User: The target is a cystatin domain-containing protein from Eumetazoa: MLRGGIGEVKPATPEVQELCNQLKADAEKHSGENYDEFVALEYKTQVVAGTNYFIKVCVGSESYIHLRVYQPLPHTKQPPQLSSCQMSKAKHDEISYF
The starting binder is a nanobody: QVQLVESGGGLVQAGGSLRLSCAASGSVSNIINMGWYRQAPGKQRELVAAIYDDGVTLYADSVKGRFTISRDNAKNTVYLQMNSLKPGDTAVYYCNLKQVPNKRAYFYWGQGTQVTVSS

Folding the sequences together gives this model.
């Protein structure tokens, strides 16, 4: 694919939601917020040594953030890591590389 | 509890068309999206198409221009119009529903309907 080989957008799956749930506290630490809602809507992936996920998350009424999450290869048995966040996103903002 | 019932699968020759339907029943509340996934033998389940509660649609690149997802005005039924079918479209097609009745996401899957495209 183009820059970084980012794939097409897909609806969030239970696995993607669980990935978000594992990193919710890290996202809250970054934003200084406490999220009562943390629902993944859609995502894109990038193949690396593991997978980068770029995930649109609804955090409340008309409140959205984008997460970049690195999932190491399964055999390493390493946990996912929150690489960065974009705050104050709109519902229809396109997920882009960051 | 939500139940999803797929219908419309079958055997069709290459170039043909099929229309899949999926009806949701039970405790349906605050649907985020409905959609179709497929799984061919020996392959992982893959997205085919999805439609969100606001009407936005997503399609896998492999089906763009050939498949169309839509929802019934009754709201709890989703359709997949599959045109120009290819043998590579042969798979079990699964309906999926995601809802958020109380700030937590719940995912539901149908039992699947077989689509077989002969050359």
């Amino acid at each position: 694919m183009l820059r970084g080989g980012i794939g097409e957008v897909k609806p969030a799956t239970p696995e993607v939601q669980e990935l978000c749930n594992q990193l919710k506290a890290d996202a809250e630490k970054h934003s200084g917020e406490n999220y009562d809602e943390f629902v993944a809507l859609e995502y894109k992936t990038q193949v690396v040594a593991g997978t980068n996920y770029f995930i649109k998350v609804c955090v409340g009424s008309e409140s959205y953030i984008h997460l970049r999450v690195y999932q190491p290869l399964p055999h390493t048995k390493q946990p996912p890591q929150l690489s960065s966040c974009q705050m104050s996103k709109a519902k229809h903002d396109e997920i882009s590389y960051f | 509890q939500v139940q999803l019932v797929e219908s419309g699968g079958g055997l069709v020759q290459a170039g043909g068309s099929l229309r899949l339907s999926c009806a949701a029943s039970g405790s349906v509340s605050n649907i985020i999206n409905m959609g179709w996934y497929r799984q061919a033998p020996g392959k992982q389940r893959e997205l085919v198409a999805a439609i969100y509660d606001d009407g936005v649609t997503l399609y896998a690149d492999s089906v763009k221009g050939r498949f169309t997802i839509s929802r019934d005005n009754a709201k709890n039924t989703v359709y997949l119009q599959m045109n120009s079918l290819k043998p590579g479209d042969t798979a079990v097609y699964y309906c999926n529903l995601k809802q958020v009745p109380n700030k937590r996401a719940y995912f539901y899957w149908g039992q699947g309907t077989q689509v077989t495209v002969s050359s």
Where do they meet?

Model: The site spans target Glu8 to Gln17, Asp36 to Glu42, and the loop bearing Lys91 and His92. Numbering is sequential along each chain. Every structure and effect described here comes from computational prediction, not measurement.

User: True or false: Y52K would favor binding over the starting design.

Model: False; predicted binding is far weaker. Binder Tyr52, in CDR2, rests against target Pro11 and hydrogen-bonds to Glu42 and the Leu41 backbone. Lysine could pair with glutamate, but this candidate has no reliable placement, suggesting positive charge alone cannot replace those contacts.

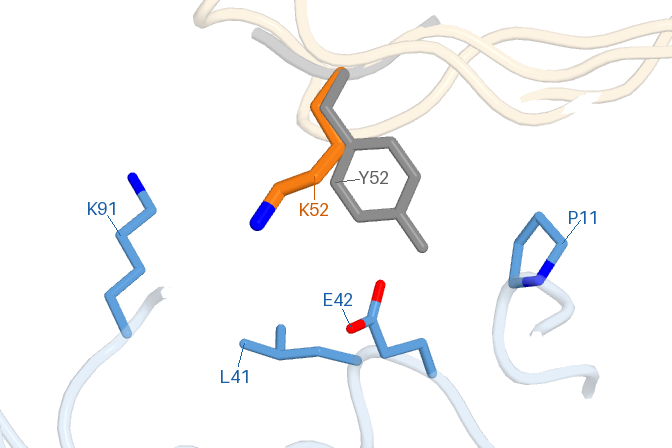
Y52K overlaid on the earlier pose, with the old side chain gray, the new orange, and target Pro11, Leu41, Glu42 and Lys91 blue. The close-ups each come from a single predicted structure, whose polar contacts are dashed; a bond that most other predictions lack is treated as absent in the text.

User: How do K98E, K103R and F107T change affinity?

Model: They are predicted to lower it sharply. These CDR3 positions originally contact the target's Ala40 backbone, Asp36 and the Pro14 patch, respectively. Reversing a charge or losing a ring could hurt, but no dependable complex emerges to say which.

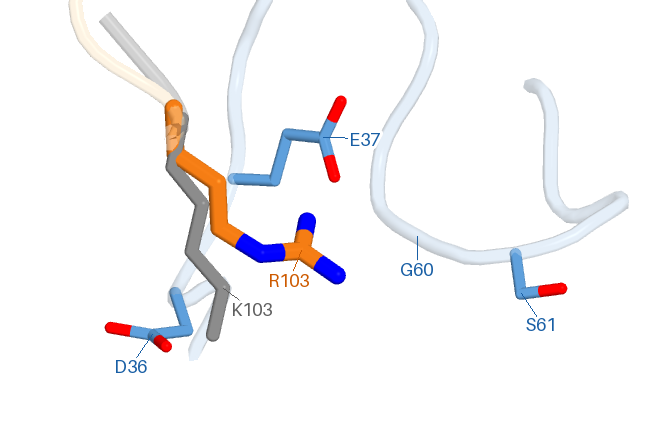
K103R overlaid on the earlier pose, near target Asp36 and Glu37.

User: Are N33H, D54V and V56I bad news for binding?

Model: Yes, modelled binding suffers badly, and the pose is uncertain. Binder Asn33 and Val56 only graze the target, while Asp54 forms a salt bridge with target Lys91. Valine cannot keep that bridge, though no substitution is isolated here.

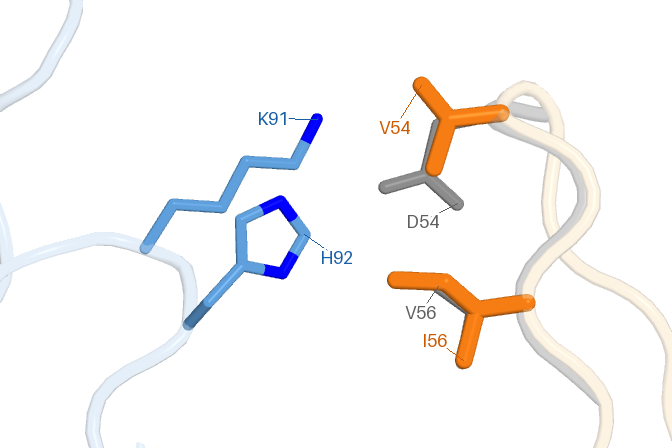
D54V and V56I overlaid on the earlier pose, near target Lys91 and His92.

User: Would one expect F107W to weaken binding?

Model: No, better binding is expected, making this the best design so far. Binder Trp107 keeps phenylalanine's packing against target Thr13, Pro14 and Gln17, and adds packing and a backbone hydrogen bond at Ala12. Its larger ring system and NH donor plausibly explain the gain.

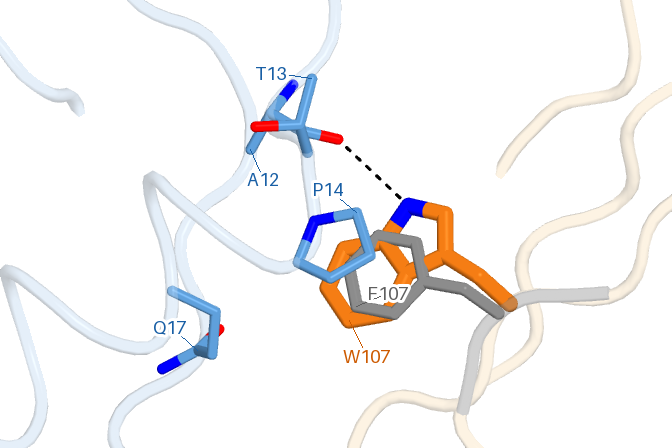
F107W beside target Ala12, Thr13, Pro14 and Gln17.

User: True or false: adding Y52H, L58A and K103G would favor binding.

Model: False; computed binding falls steeply, with no trustworthy pose. Binder Tyr52 and Leu58 cover target Pro11, and binder Lys103 pairs with target Asp36. Shrinking all three probably removes too much support.

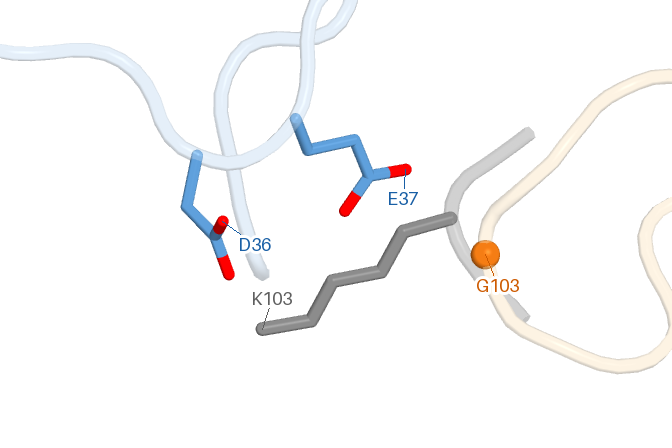
K103G overlaid on the earlier pose, near target Asp36 and Glu37.

User: What do Y59S, K98E and R104Y do to affinity?

Model: Predicted affinity drops greatly, leaving the placement unresolved. Beforehand, binder Tyr59 has no stable contact, while Lys98 and Arg104 hydrogen-bond to the target backbone at Ala40 and Asp36. Glutamate cannot donate lysine's bond, which may contribute.

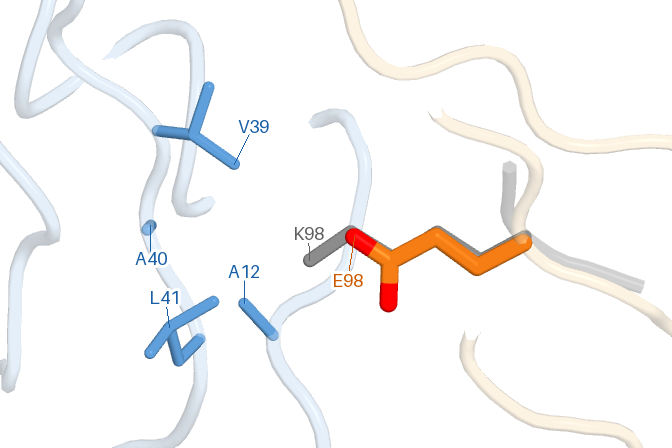
K98E overlaid on the earlier pose, near target Val39, Ala40 and Leu41.

User: Do N33S and Y52F spell trouble?

Model: Yes, predicted binding is much weaker and the pose doubtful. Both original residues lie by target Pro11. Phenylalanine lacks tyrosine's hydroxyl, so a polar tip may matter, but the CDR1 substitution could also be responsible.

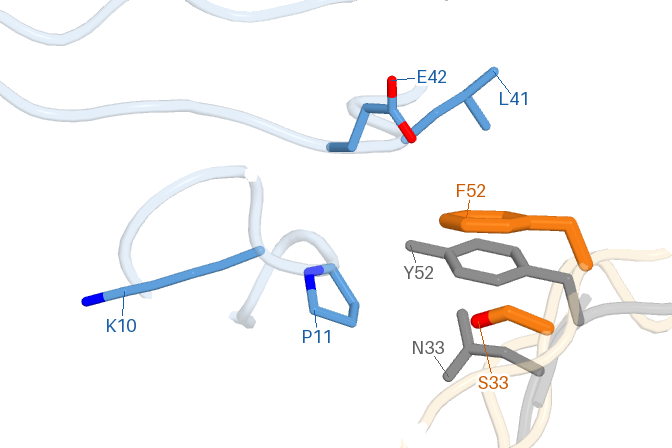
Y52F and N33S near target Pro11, Leu41 and Glu42.

User: Should K103N bind less well than the best design so far?

Model: Yes, weaker binding is expected. Binder Asn103 still lies against target Glu37 but loses the Asp36 salt bridge. A short, neutral side chain seems less suited to this acidic patch.

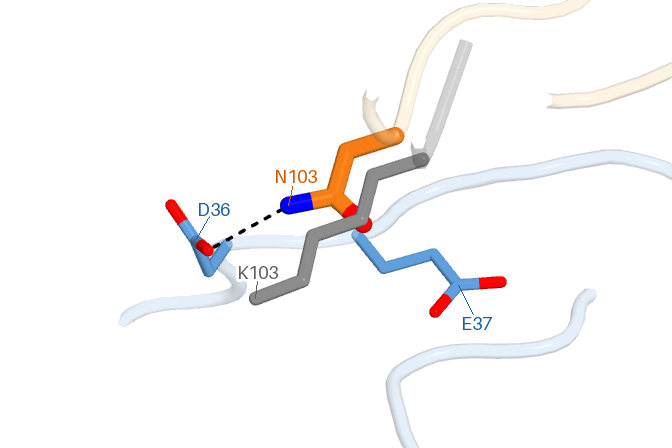
K103N beside target Asp36 and Glu37.

User: True or false: N33F, Y52F and L58V would strengthen binding.

Model: False; it is predicted to weaken greatly. All three positions border target Pro11, so reshaping them together may spoil the fit. Without a credible pose, the cause stays open.

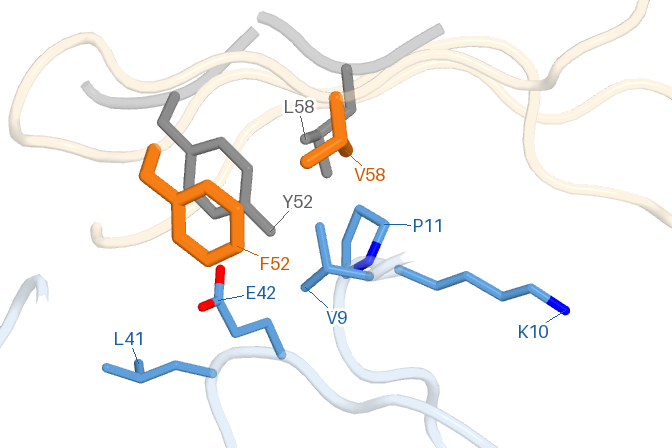
Y52F and L58V near target Val9, Lys10, Pro11 and Glu42.

User: How does Y52S alone affect affinity?

Model: Modelled affinity is far lower, and the binder cannot be placed reliably. Serine keeps a hydroxyl but probably lacks the reach to replace tyrosine against target Pro11.

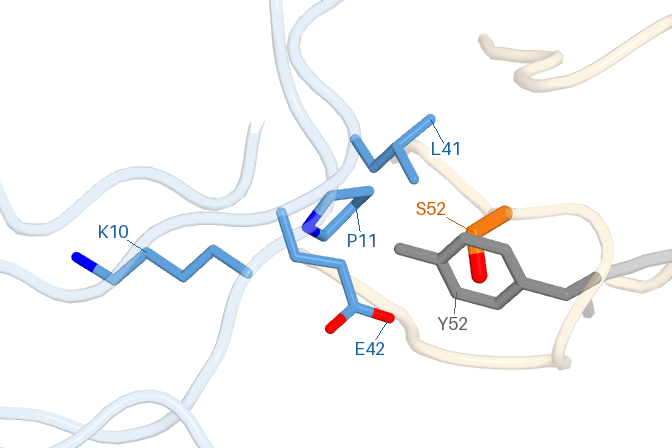
Y52S near target Pro11, Leu41 and Glu42.

User: Is K103H bad news?

Model: Yes, predicted binding suffers. Binder His103 merely brushes target Asp36, Glu37 and Val39, without the salt bridge. Histidine is shorter and mostly neutral, again suggesting that reach and charge matter.

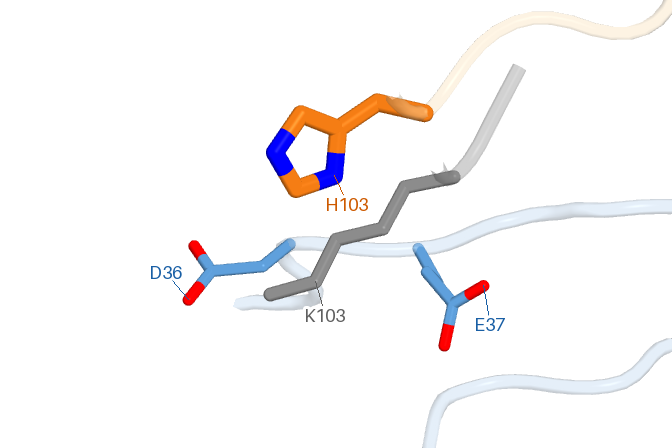
K103H beside target Asp36 and Glu37.

User: Would one anticipate weaker binding with K98V, K103F and W107V?

Model: Yes, far weaker binding is predicted, with no settled pose. These nonpolar side chains cannot reproduce the hydrogen bonds to target Ala40 and Ala12 or the bridge to Asp36. Their separate costs are unknown.

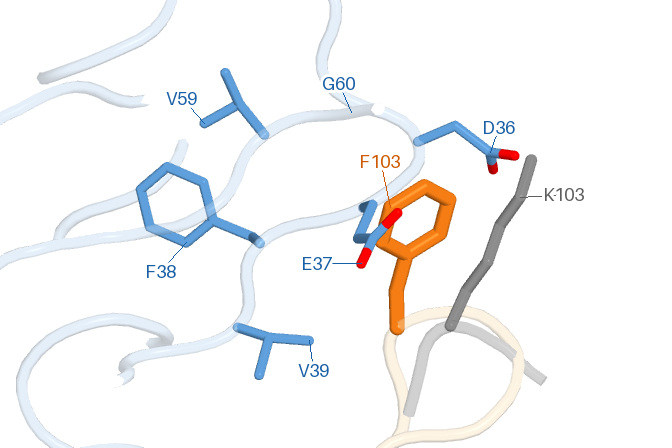
K103F overlaid on the earlier pose, near target Asp36, Glu37 and Val39.

User: True or false: N33D with L58M would favor binding.

Model: True, as modelled, and both carry forward. Binder Asp33 lightly touches target Pro11 and Leu41, while flexible Met58 retains leucine's packing along target Val9 to Pro11. Binder Tyr52 gains a hydrogen bond to target Glu42, and both it and binder Asp54 settle against target His92. The benefit may therefore be indirect, and neither substitution can take sole credit.

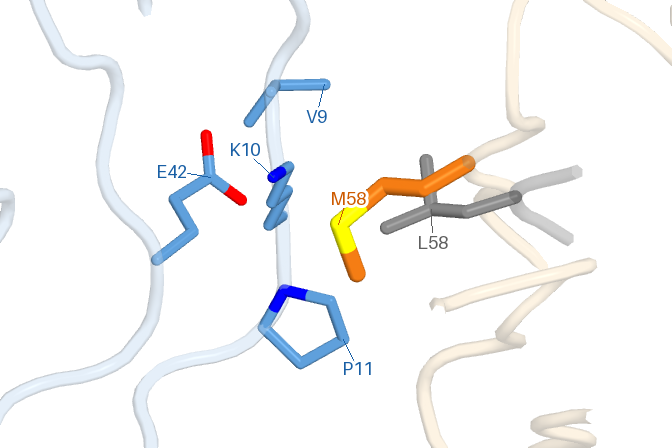
L58M beside target Val9, Lys10, Pro11 and Glu42.

User: How do D33H, Y52R and K98M change affinity?

Model: They raise predicted affinity, giving a new best design so far. Binder His33 packs against target Pro11 and hydrogen-bonds to the Leu41 backbone. Binder Arg52 replaces tyrosine's hydrogen bond to target Glu42 with a salt bridge and bonds to the Lys91 backbone, despite the nearby positive charges of target Lys56 and Lys91. Binder Lys64 also pairs with target Glu8.

Together, these gains apparently outweigh losses that include binder Lys98's bond to target Ala40 and binder Asp54's bridge to target Lys91.

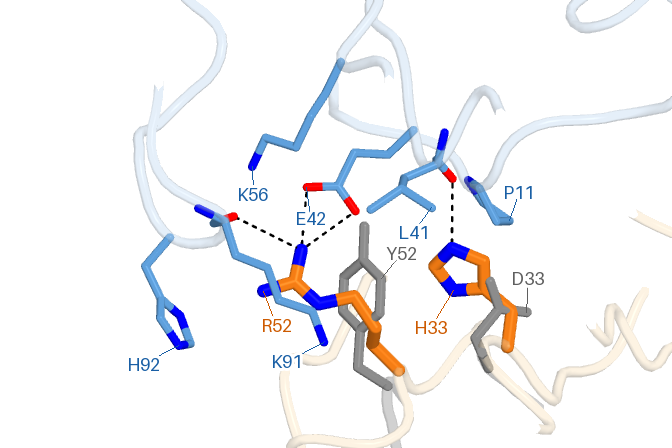
Y52R and D33H among target Pro11, Leu41, Glu42, Lys56 and Lys91.

User: Does A105M hurt binding?

Model: Yes, severely, in the prediction. Binder Ala105 skims target Gln17 and Val39, and methionine adds only a faint touch on Ala40. The contacts do not explain so large a drop.

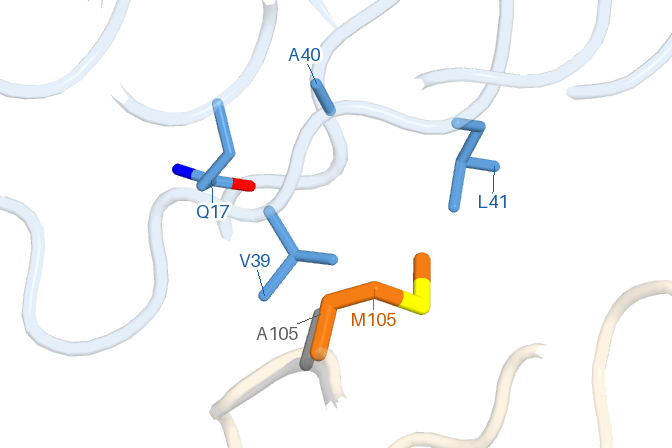
A105M near target Gln17, Val39 and Ala40.

User: Would I32L with D53T be expected to bind less well?

Model: Yes, weaker binding is expected. Binder Leu32 packs more closely against target Leu41, but Thr53 loses aspartate's bridge to target Lys91. Binder Asp54 takes over that bridge while giving up its hydrogen bond to target His92, possibly a net loss.

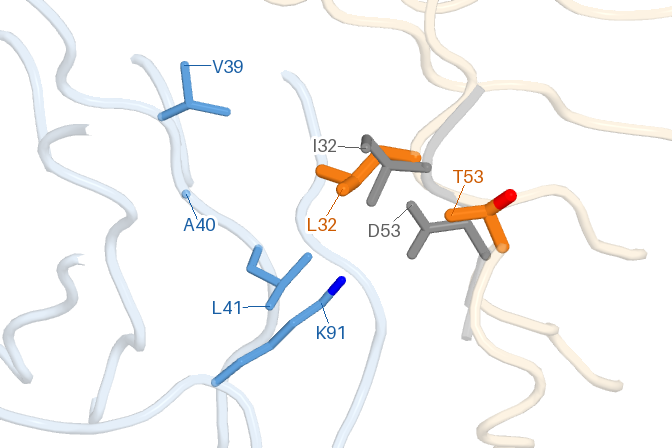
I32L and D53T near target Leu41 and Lys91.

User: True or false: H33M, R52S and D54K would improve binding.

Model: False; computed binding is far poorer. The polar bonds from these positions to target Leu41, Glu42, Lys91 and His92 disappear, and binder Lys54 sits near the like-charged target Lys56. The pose shifts, with binder Leu47 and Ala50 losing their packing against target Pro11.

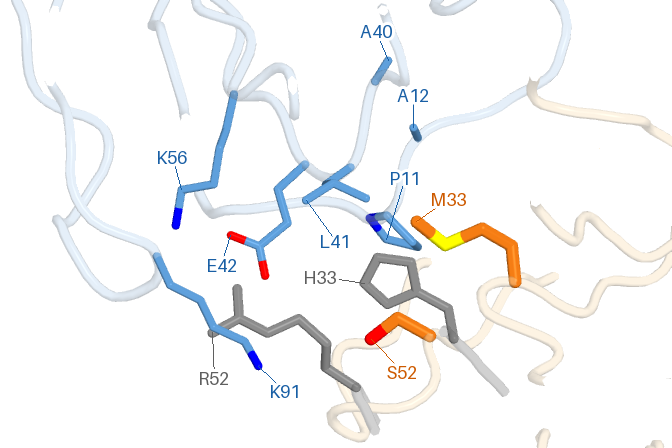
H33M and R52S near target Pro11, Leu41 and Glu42.

User: What happens to affinity with H33A, D54V and A105P?

Model: Predicted affinity stays about level, so they are not kept. Hydrogen bonds to target Leu41 and His92 and the Lys91 salt bridge are lost. Other contacts may compensate: binder Val54 packs against target Lys91 and His92, binder Pro105 meets target Gln17 and Val39, and binder Arg104 pairs with target Asp36.

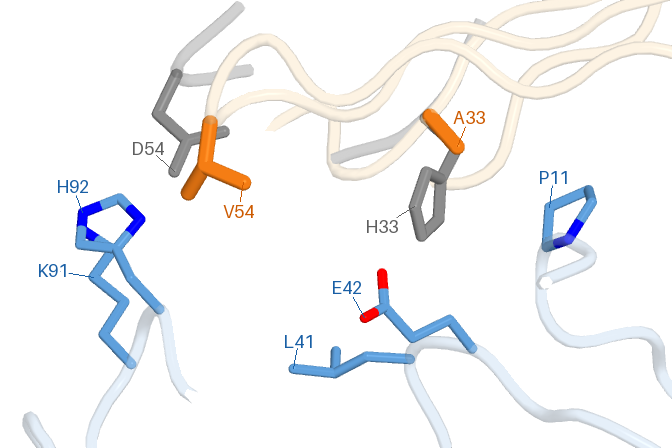
D54V and H33A near target Pro11, Leu41, Lys91 and His92.

User: Is V100Q bad news for binding?

Model: Yes, modelled binding declines. Binder Gln100 keeps valine's contact with target Val39 and adds a hydrogen bond to Glu37, so the contacts offer no clear explanation. Partly burying a polar group may cost more than the bond returns.

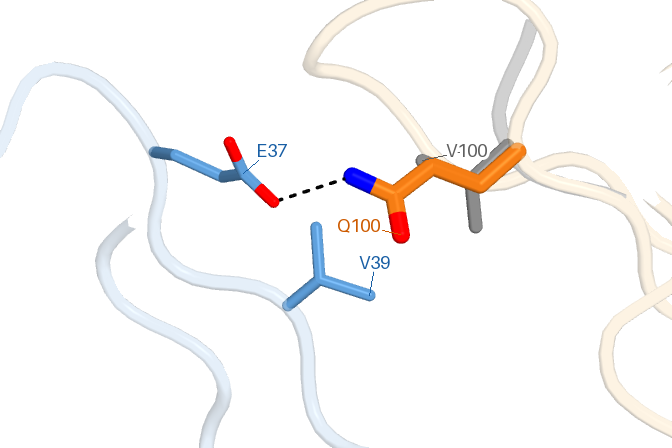
V100Q beside target Glu37 and Val39.

User: Which design is best overall?

Model: The candidate carrying N33H, Y52R, L58M, K98M and F107W relative to the start: QVQLVESGGGLVQAGGSLRLSCAASGSVSNIIHMGWYRQAPGKQRELVAAIRDDGVTMYADSVKGRFTISRDNAKNTVYLQMNSLKPGDTAVYYCNLMQVPNKRAYWYWGQGTQVTVSS
It is predicted to bind far better than the starting design, with a confidently modelled interface.

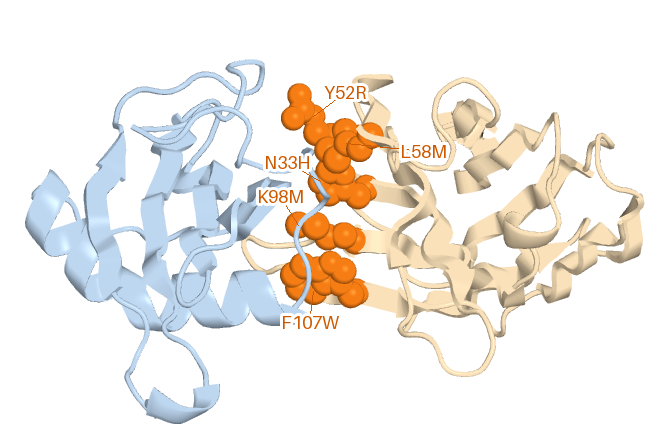
The final complex, with the target pale blue, the binder pale orange and the changed side chains as orange spheres.

User: What does this target want from a binder?

Model: The predictions favor covering target Pro11 with binder His33, Leu47, Ala50 and Met58, and placing compact, nonpolar Val100 against target Val39. They also favor rings that both pack and hydrogen-bond to backbone, most clearly binder Trp107 at target Ala12. Binder His33 does likewise at target Leu41, though it is replaceable alongside other substitutions.

Around this core, the favored design matches charges: binder Lys103 with target Asp36, binder Arg52 with target Glu42, and binder Asp53 with target Lys91. Arg52 is supported only in combination with other substitutions.

In the binder, the predictions disfavor lysine or serine at 52, shorter neutral residues at 103, methionine at 105 and glutamine at 100. An extra hydrogen bond or a matching charge does not by itself ensure better predicted binding.